Substitutions in an antibody Fv directed at a Bacillus group-specific protein

The target, a group-specific protein from Bacillus or possibly one domain of it: MEHLEKVNRPQNLDEFIQQRCIVAIDKKIEAQLFYKACMKAFGLTKVSFIGTRTFYKNLKNMGLVLKKSNNNKIYIFGLTLK

The starting heavy-chain and light-chain variable domains: VH: QVQLVQSGAEVKKPGSSVKVSCKASGGTFSSYAISWVRQAPGQGLEWMGWIFPQFDIINYAQKFQGRVIITADESSNTAYMELNSLKSEDTAVYYCAKWTEIYSVYGGYTKDYFEFIWGQGTMVTVSS VL: DIVLTQTPLSLPVSLGDQASISCRSSQSISPSSPFIQLHWYLQKPGQSPKLLIYKISNRASGVPDRFSGSGSGTDFTLKISRVEAEDLGVYFCSQFNIMKYMTFGAGTKLELK

A model of the two together, with the target as the first chain:
């Protein structure tokens, strides 16, 4: 029986979250850090893909809460990287 | 084991306000939300809003936006729901409920913990 | 907001019957989606609601195995394999949209014929 181990690079945000993220109400992550990790996983440069504003809007549309914190950075709540 | 104890029943006149408390006791869980849900006599459950105290996140149902204020005092493990400008249709039992969820990995195994625990309810009667 | 439609609104049964309660959501809920969760509660007469099933199919602590939940997409079902007197009351489904909001179905009253 032949088994092929594929390099499993996520092709979209849903796959990235499923493969690389922990989702729970006690988790948060800085939005910029999350964006960079996602773009790196897609194999894209920041300049050649969507900007952070559209990316954050897409996260909100998926049901994630984004808020600016006391340190003036934007955080995504309910999610973190593995 | 977590228990939620709510403040006692209240009789209010139209136009006034009510503030219901919900004290959590027992157990130590890393993360939680306090949800407020009401039930008018003979009716179903209606979500009013919730608070995630760890992150200072508060969301209200659109129907109650502008009339409800949900707060938490972590030092006393107590959440509050205040409903303003009371009307007769606000007569209901008001519940708090605690959502606790923990995701952890232990010894190579993933462990999820999920609870949603309800308080005993607080009857608020609004009559002229 | 996600609307949950429960059917039937009233379910008369005899003790020992199998009972089946439906909850249909206005939007698809994936079993693998951690952002939108579907849960079931039982409210016995004169009591607060109590969690029965969480995340579609997981029994809460202390819930007998005669209760089971299933479903995917927009269609979700709670089944009771053999109804006992203590199972009588109103069953609600709910959805949690993580950190944003929750909604409830209208309820299904399980009652004796």
């Amino acid at each position: 029986m032949e088994h092929l181990e594929k390099v499993n690079r996520p092709q979209n945000l849903d796959e990235f979250i499923q493969q690389r993220c922990i989702v729970a109400i006690d988790k948060k992550i800085e939005a910029q850090l999350f964006y960079k990790a996602c773009m790196k996983a897609f194999g894209l440069t920041k300049v050649s893909f969507i900007g952070t504003r559209t990316f954050y809007k897409n996260l909100k549309n998926m049901g994630l809460v984004l808020k600016k914190s006391n340190n003036n950075k934007i955080y995504i709540f309910g999610l973190t990287l593995k | 084991q977590v228990q939620l104890v709510q403040s006692g029943a209240e009789v209010k006149k139209p136009g006034s306000s009510v503030k219901v408390s919900c004290k959590a006791s027992g157990g130590t869980f890393s993360s939680y939300a306090i949800s407020w849900v009401r039930q008018a006599p003979g009716q179903g459950l209606e979500w009013m809003g919730w608070i995630f105290p760890q992150f200072d996140i508060i969301n209200y149902a659109q129907k109650f936006q502008g009339r409800v204020i949900i707060t938490a005092d972590e030092s006393s493990n107590t959440a509050y729901m205040e409903l303003n400008s009371l009307k007769s249709e606000d007569t209901a039992v008001y519940y708090c409920a605690k959502w606790t969820e923990i995701y952890s990995v232990y010894g190579g195994y993933t462990k999820d913990y999920f609870e949603f625990i309800w308080g005993q309810g607080t009857m608020v009667t609004v009559s002229s | 907001d996600i609307v949950l439609t429960q059917t039937p609104l009233s379910l008369p049964v005899s003790l020992g019957d199998q009972a089946s309660i439906s909850c249909r959501s206005s939007q698809s809920i994936s079993p693998s989606s951690p952002f939108i969760q579907l849960h079931w509660y039982l409210q016995k007469p004169g009591q607060s609601p109590k969690l029965l099933i969480y995340k579609i199919s997981n029994r809460a602590s202390g819930v007998p195995d005669r209760f089971s939940g299933s479903g995917s997409g927009t269609d979700f079902t709670l089944k009771i394999s053999r109804v006992e007197a203590e199972d009588l009351g109103v069953y609600f489904c709910s959805q949690f949209n993580i950190m944003k909001y929750m909604t409830f179905g209208a309820g299904t009253k399980l009652e004796l014929k």

The site centres on target Ile22 to Lys28 and Met62 to Lys67, together with Phe77. In the starting complex, target Ile25 is surrounded by heavy-chain Phe52, Trp99 and Glu101 and light-chain Ile98 and Met99. Numbering runs sequentially along each chain and follows no antibody scheme. All structures and binding effects here are computed estimates that await experimental confirmation.

Carrying light-chain p.Ile98Trp and p.Met99Phe in CDR-L3, the modelled complex appears about as stable as the starting one. Position 98 keeps target Ala24 and trades Ile25 for Val23 and Gly78, while position 99 adds Gly78 to its contacts. Heavy-chain Glu101 loses its packing on target Ile25. Gains and losses may cancel, and the starting design remains the running best.

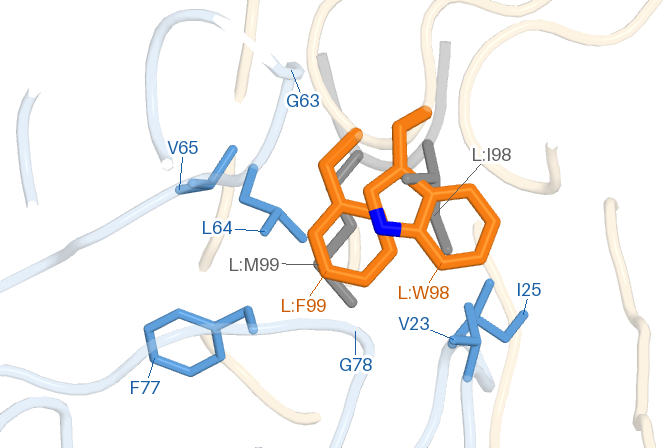
Light-chain p.Ile98Trp and p.Met99Phe, with old side chains gray, new ones orange, and target residues including Val23, Ile25 and Phe77 blue. In every panel, a dashed line is a polar contact in that particular model; the description keeps to bonds found in a majority of the models.

With heavy-chain p.Ala33Gly in CDR-H1, predicted binding gets worse. The alanine only grazes target Ile25, yet the variant cannot be placed reliably on the target. Glycine removes a methyl group and frees the backbone, which may loosen the loop.

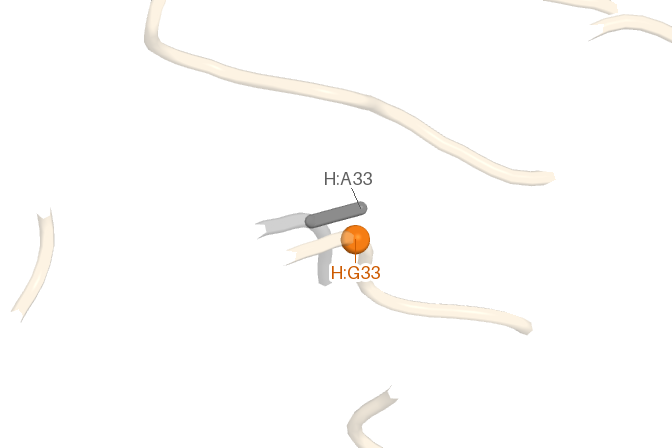
Heavy-chain p.Ala33Gly, with no target residue near enough to draw.

For heavy-chain p.Phe55Pro in CDR-H2, the prediction is worse binding. The phenylalanine lies against target Asp26, Lys27, Lys28 and Phe77, where lysine methylenes and another ring offer suitable nonpolar surface. Proline removes the aromatic group and constrains the backbone, and no dependable complex emerges.

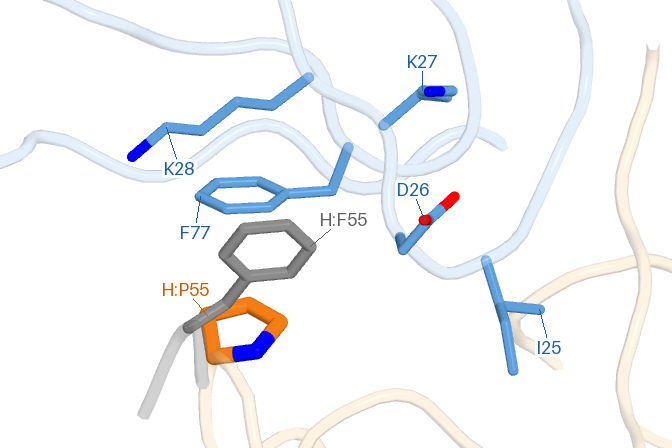
Heavy-chain p.Phe55Pro beside target Asp26, Lys27, Lys28 and Phe77.

Carrying heavy-chain p.Tyr32Ile and light-chain p.Ile98Asn, the modelled complex appears more stable than the running best. Heavy-chain position 32 still only brushes target Ile25. Light-chain position 98 leaves target Ala24 and Ile25 for Gly63 and Leu64, and its new amide hydrogen-bonds to the Gly63 backbone. In the heavy chain, Gln54 gains target Asp26 and Tyr103 shifts from target Ile22 to pair backbones with Val23, although Asp56 loses its bond to target Lys67 and Glu101 its packing on Ile25. Neither substitution can be credited alone, and both are carried forward.

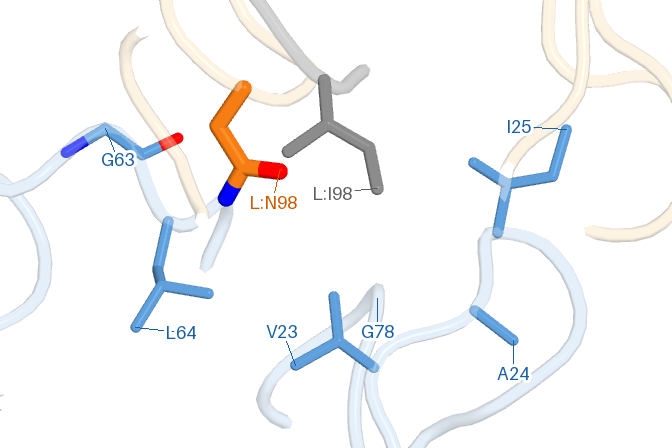
Light-chain p.Ile98Asn among target Ala24, Ile25, Gly63 and Leu64.

When it comes to heavy-chain p.Ile102Pro with light-chain p.Ile36Val, predicted binding gets much worse. Both isoleucines make marginal contact, the first from CDR-H3 with target Val23 and Ala24, the second from CDR-L1 with target Met62. Such light contacts do not explain why the variant lacks a settled binding mode, though altered loop shape might.

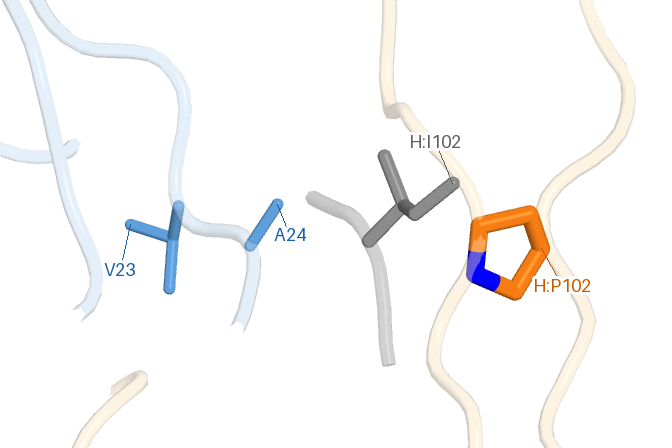
Heavy-chain p.Ile102Pro, overlaid on the earlier pose, near target Val23 and Ala24.

For heavy-chain p.Ile57Ser with p.Asn59Asp in CDR-H2, much worse binding is expected. Ile57 rests on target Phe77, whereas Asn59 has no consistent partner. The variant's placement is uncertain, and the lost hydrophobic surface, the added charge or both could be responsible.

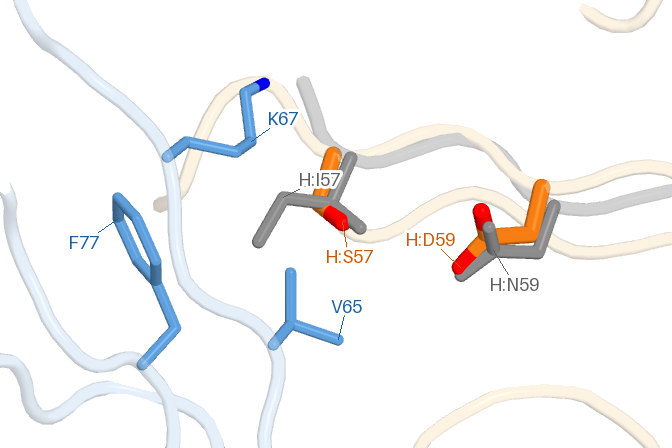
Heavy-chain p.Ile57Ser and p.Asn59Asp, overlaid on the earlier pose, with target Val65, Lys67 and Phe77.

Carrying heavy-chain p.Ala33Lys, the modelled complex appears far less stable than the running best. A long, charged side chain replaces a methyl group at the edge of target Ile25, probably with too little room, and no credible arrangement is found.

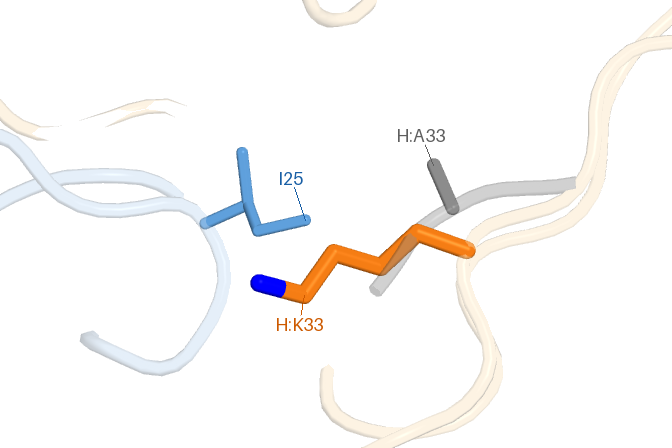
Heavy-chain p.Ala33Lys, overlaid on the earlier pose, beside target Ile25.

With light-chain p.Asn97Asp and p.Lys100Asp, computed binding falls sharply. Asn97 skims target Met62 and Gly63, while Lys100 contacts Gly63 and hydrogen-bonds to the backbone of target Lys60. The new contacts are unresolved, but two carboxylates would plausibly be poor partners for backbone carbonyls.

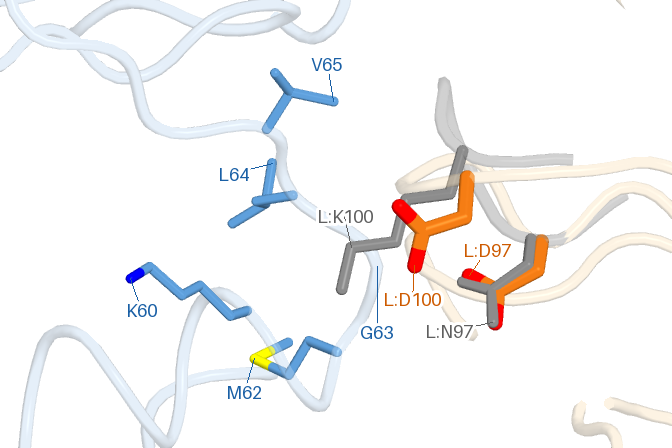
Light-chain p.Asn97Asp and p.Lys100Asp, overlaid on the earlier pose, near target Lys60, Met62 and Gly63.

For heavy-chain p.Phe55Leu, the prediction is much worse binding. Leucine is still hydrophobic, yet it yields no reliable complex, suggesting that target Asp26 to Lys28 and Phe77 need the broad, flat face of a ring.

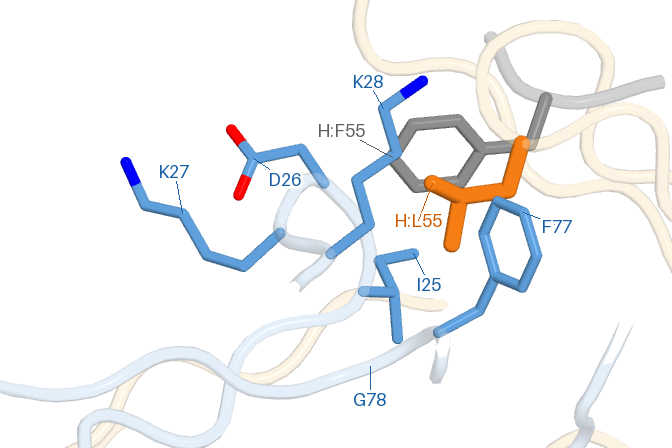
Heavy-chain p.Phe55Leu, overlaid on the earlier pose, against target Asp26 to Lys28 and Phe77.

Carrying heavy-chain p.Phe55Tyr, the complex is computed to be far less stable than the running best. The ring is retained, but the binding geometry becomes uncertain. Aromatic character alone therefore seems insufficient, and the added hydroxyl may be crowded or buried without a partner.

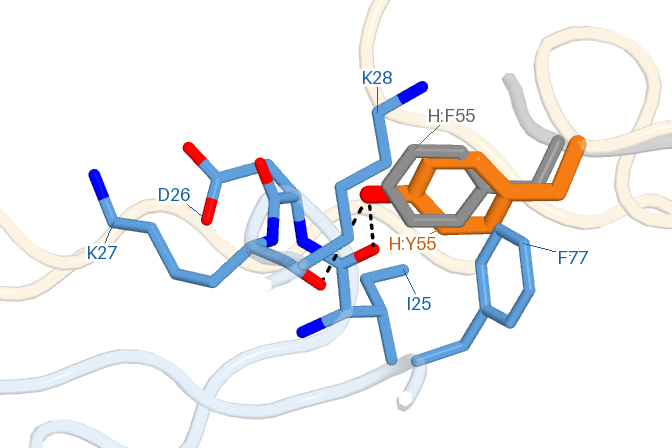
Heavy-chain p.Phe55Tyr with target Ile25 to Lys28 and Phe77.

When it comes to heavy-chain p.Tyr103Phe in CDR-H3, predicted binding gets worse. The tyrosine lies against target Val23 and pairs with its backbone. Phenylalanine could in principle do both, so these contacts do not explain why the variant finds no convincing fit.

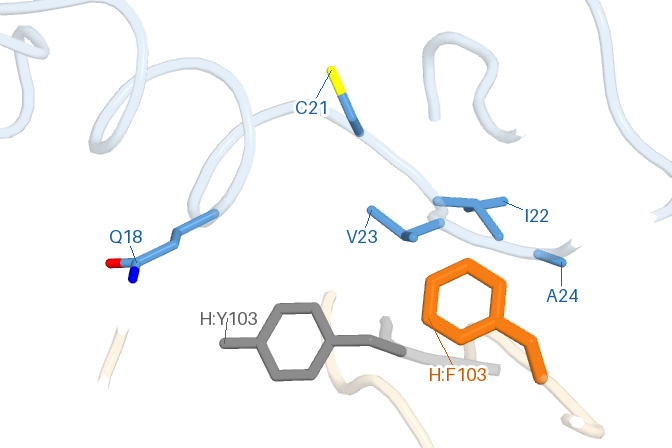
Heavy-chain p.Tyr103Phe, overlaid on the earlier pose, near target Gln18, Ile22 and Val23.

For heavy-chain p.Ser31Asp with light-chain p.Asn97Phe, much worse binding is expected. The serine touches target Asp26, so an aspartate may be repelled, while the phenylalanine adds bulk near target Met62 and Gly63. No trustworthy structure is available to show either effect.

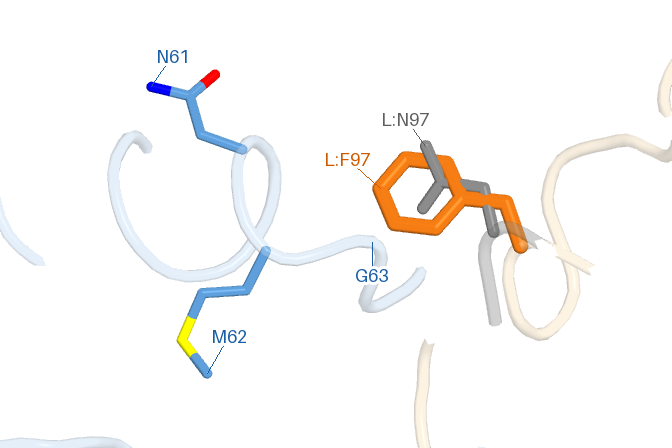
Light-chain p.Asn97Phe beside target Asn61, Met62 and Gly63.

Carrying heavy-chain p.Ala33Thr, the modelled complex appears far less stable than the running best. Even this modest, branched side chain near target Ile25 leaves the complex poorly defined. Taken with glycine and lysine, it suggests a position closely fitted to alanine.

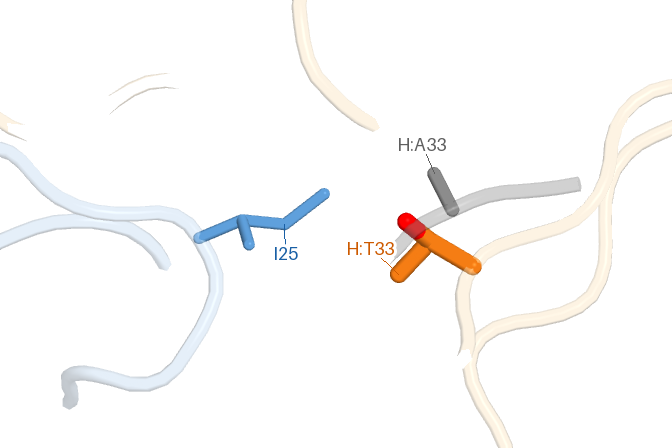
Heavy-chain p.Ala33Thr next to target Ile25.

With heavy-chain p.Glu101Tyr in CDR-H3, predicted binding gets much better. The glutamate scarcely reaches target Val23, Ala24 and Ile25, whereas tyrosine settles against Val23, and light-chain Met99 regains contact with target Ile25. This nonpolar stretch probably suits a ring better than a carboxylate, which is costly to remove from water. The variant becomes the running best.

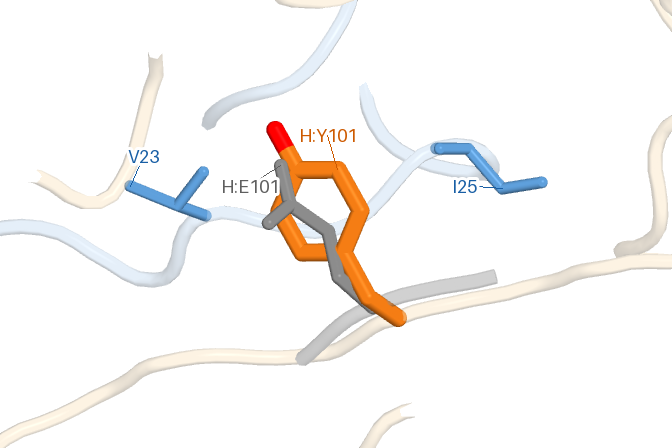
Heavy-chain p.Glu101Tyr with target Val23 and Ile25.

For light-chain p.Asn98Tyr, the prediction is better binding. The asparagine by now engages only target Gly63. Tyrosine spans target Val23, Ile25, Gly63, Leu64 and Gly78 and hydrogen-bonds to the backbones of Ala24 and Gly78, while light-chain Met99 gains a backbone bond to target Gly63. A ring tipped with a hydroxyl seems to suit this mixture of nonpolar side chains and polar backbone. The substitution is kept.

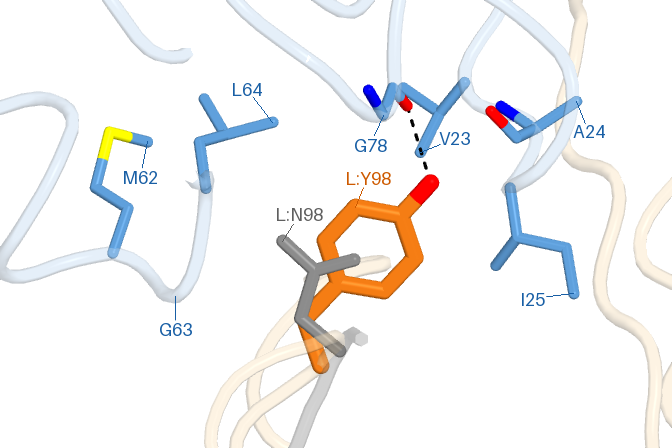
Light-chain p.Asn98Tyr among target Val23, Ala24, Ile25, Gly63, Leu64 and Gly78.

Carrying heavy-chain p.Trp99Arg and p.Tyr101His, the modelled complex appears less stable than the running best. Arginine still meets target Ile25, but histidine hydrogen-bonds to target Asp26, giving up both the Val23 contact and a backbone bond to Ile25 that the tyrosine now makes. Heavy-chain Ile102 loses target Ala24, and heavy-chain Tyr103 loses target Gln18 and its backbone bond to Val23. Although heavy-chain Tyr106 picks up Gln18, the pair seems to loosen CDR-H3 from the strand.

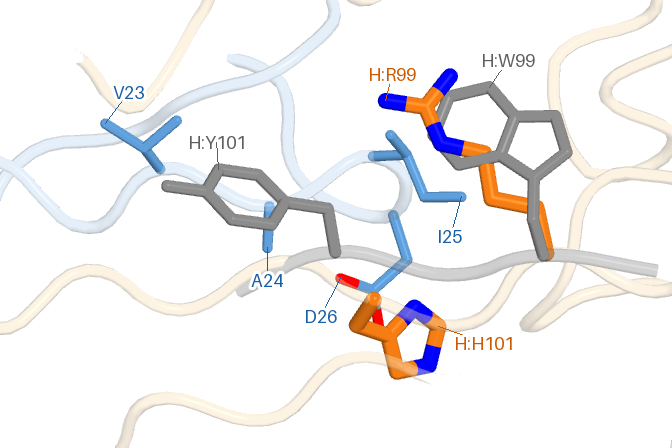
Heavy-chain p.Trp99Arg and p.Tyr101His along target Val23 to Asp26.

When it comes to light-chain p.Asn97Phe with p.Tyr98Ile, predicted binding stays about where it was. Isoleucine retains only target Ile25 and Gly63, without the hydrogen bonds, and heavy-chain Gln54, Tyr101 and Tyr103 also lose packing. In possible compensation, phenylalanine covers target Met62 and Gly63, heavy-chain Ile102 reaches target Ile22, and light-chain Lys100 reaches target Val65. Neither substitution is carried forward.

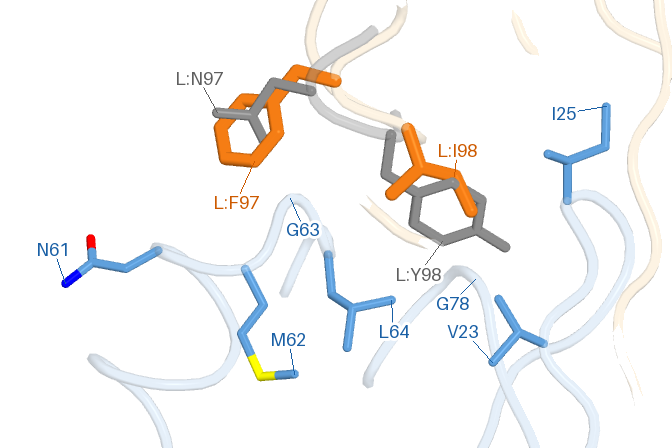
Light-chain p.Asn97Phe and p.Tyr98Ile near target Ile25, Met62 and Gly63.

For heavy-chain p.Tyr101Glu, worse binding is expected. The restored glutamate makes no lasting target contact, so the packing on Val23 and the backbone bond to Ile25 disappear, and heavy-chain Tyr103 leaves target Gln18. This reversal supports a contribution from the tyrosine itself, which stays.

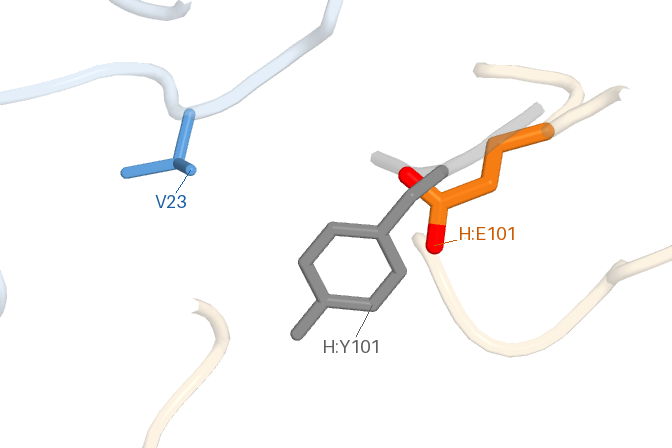
Heavy-chain p.Tyr101Glu beside target Val23.

The best design overall carries heavy-chain p.Tyr32Ile and p.Glu101Tyr and light-chain p.Ile98Tyr, the last reached by way of asparagine. Its interface is modelled with confidence, and it is predicted to bind far better than the start.

Its sequence: VH: QVQLVQSGAEVKKPGSSVKVSCKASGGTFSSIAISWVRQAPGQGLEWMGWIFPQFDIINYAQKFQGRVIITADESSNTAYMELNSLKSEDTAVYYCAKWTYIYSVYGGYTKDYFEFIWGQGTMVTVSS VL: DIVLTQTPLSLPVSLGDQASISCRSSQSISPSSPFIQLHWYLQKPGQSPKLLIYKISNRASGVPDRFSGSGSGTDFTLKISRVEAEDLGVYFCSQFNYMKYMTFGAGTKLELK

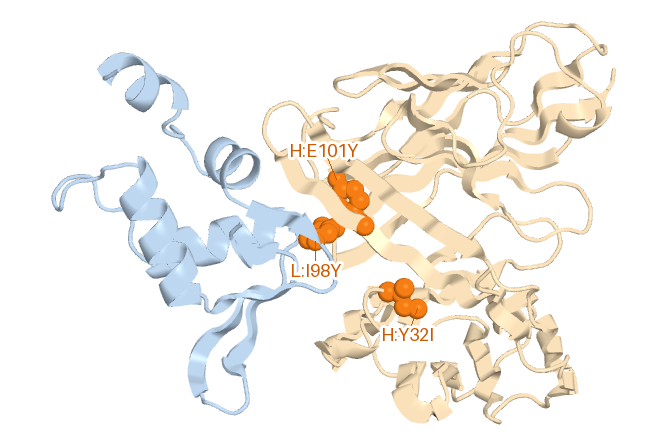
The whole final complex, with the target pale blue, the binder pale orange and side chains that differ from the start as orange spheres.

The predictions favor a binder that covers target Val23 to Ile25 with aromatic side chains and hydrogen-bonds to the nearby backbone. Tyrosine at heavy-chain 101 has the clearest support, and tyrosine is preferred to phenylalanine at heavy-chain 103. It also improves on asparagine at light-chain 98, although isoleucine there does about as well alongside light-chain Phe97. Heavy-chain Phe52 and Trp99 and light-chain Phe35 and Met99 add to the nonpolar cover. Around target Phe77, the models favor phenylalanine at heavy-chain 55 over proline, leucine or tyrosine, with heavy-chain Ile57 packed alongside.

The predictions argue against replacing heavy-chain Ala33 or placing glutamate at heavy-chain 101. On the weaker evidence of paired substitutions, they also disfavor new aspartates around the interface, proline at heavy-chain 102, and exchanging the hydrophobic groups of CDR-H2 and CDR-H3 for polar or charged ones.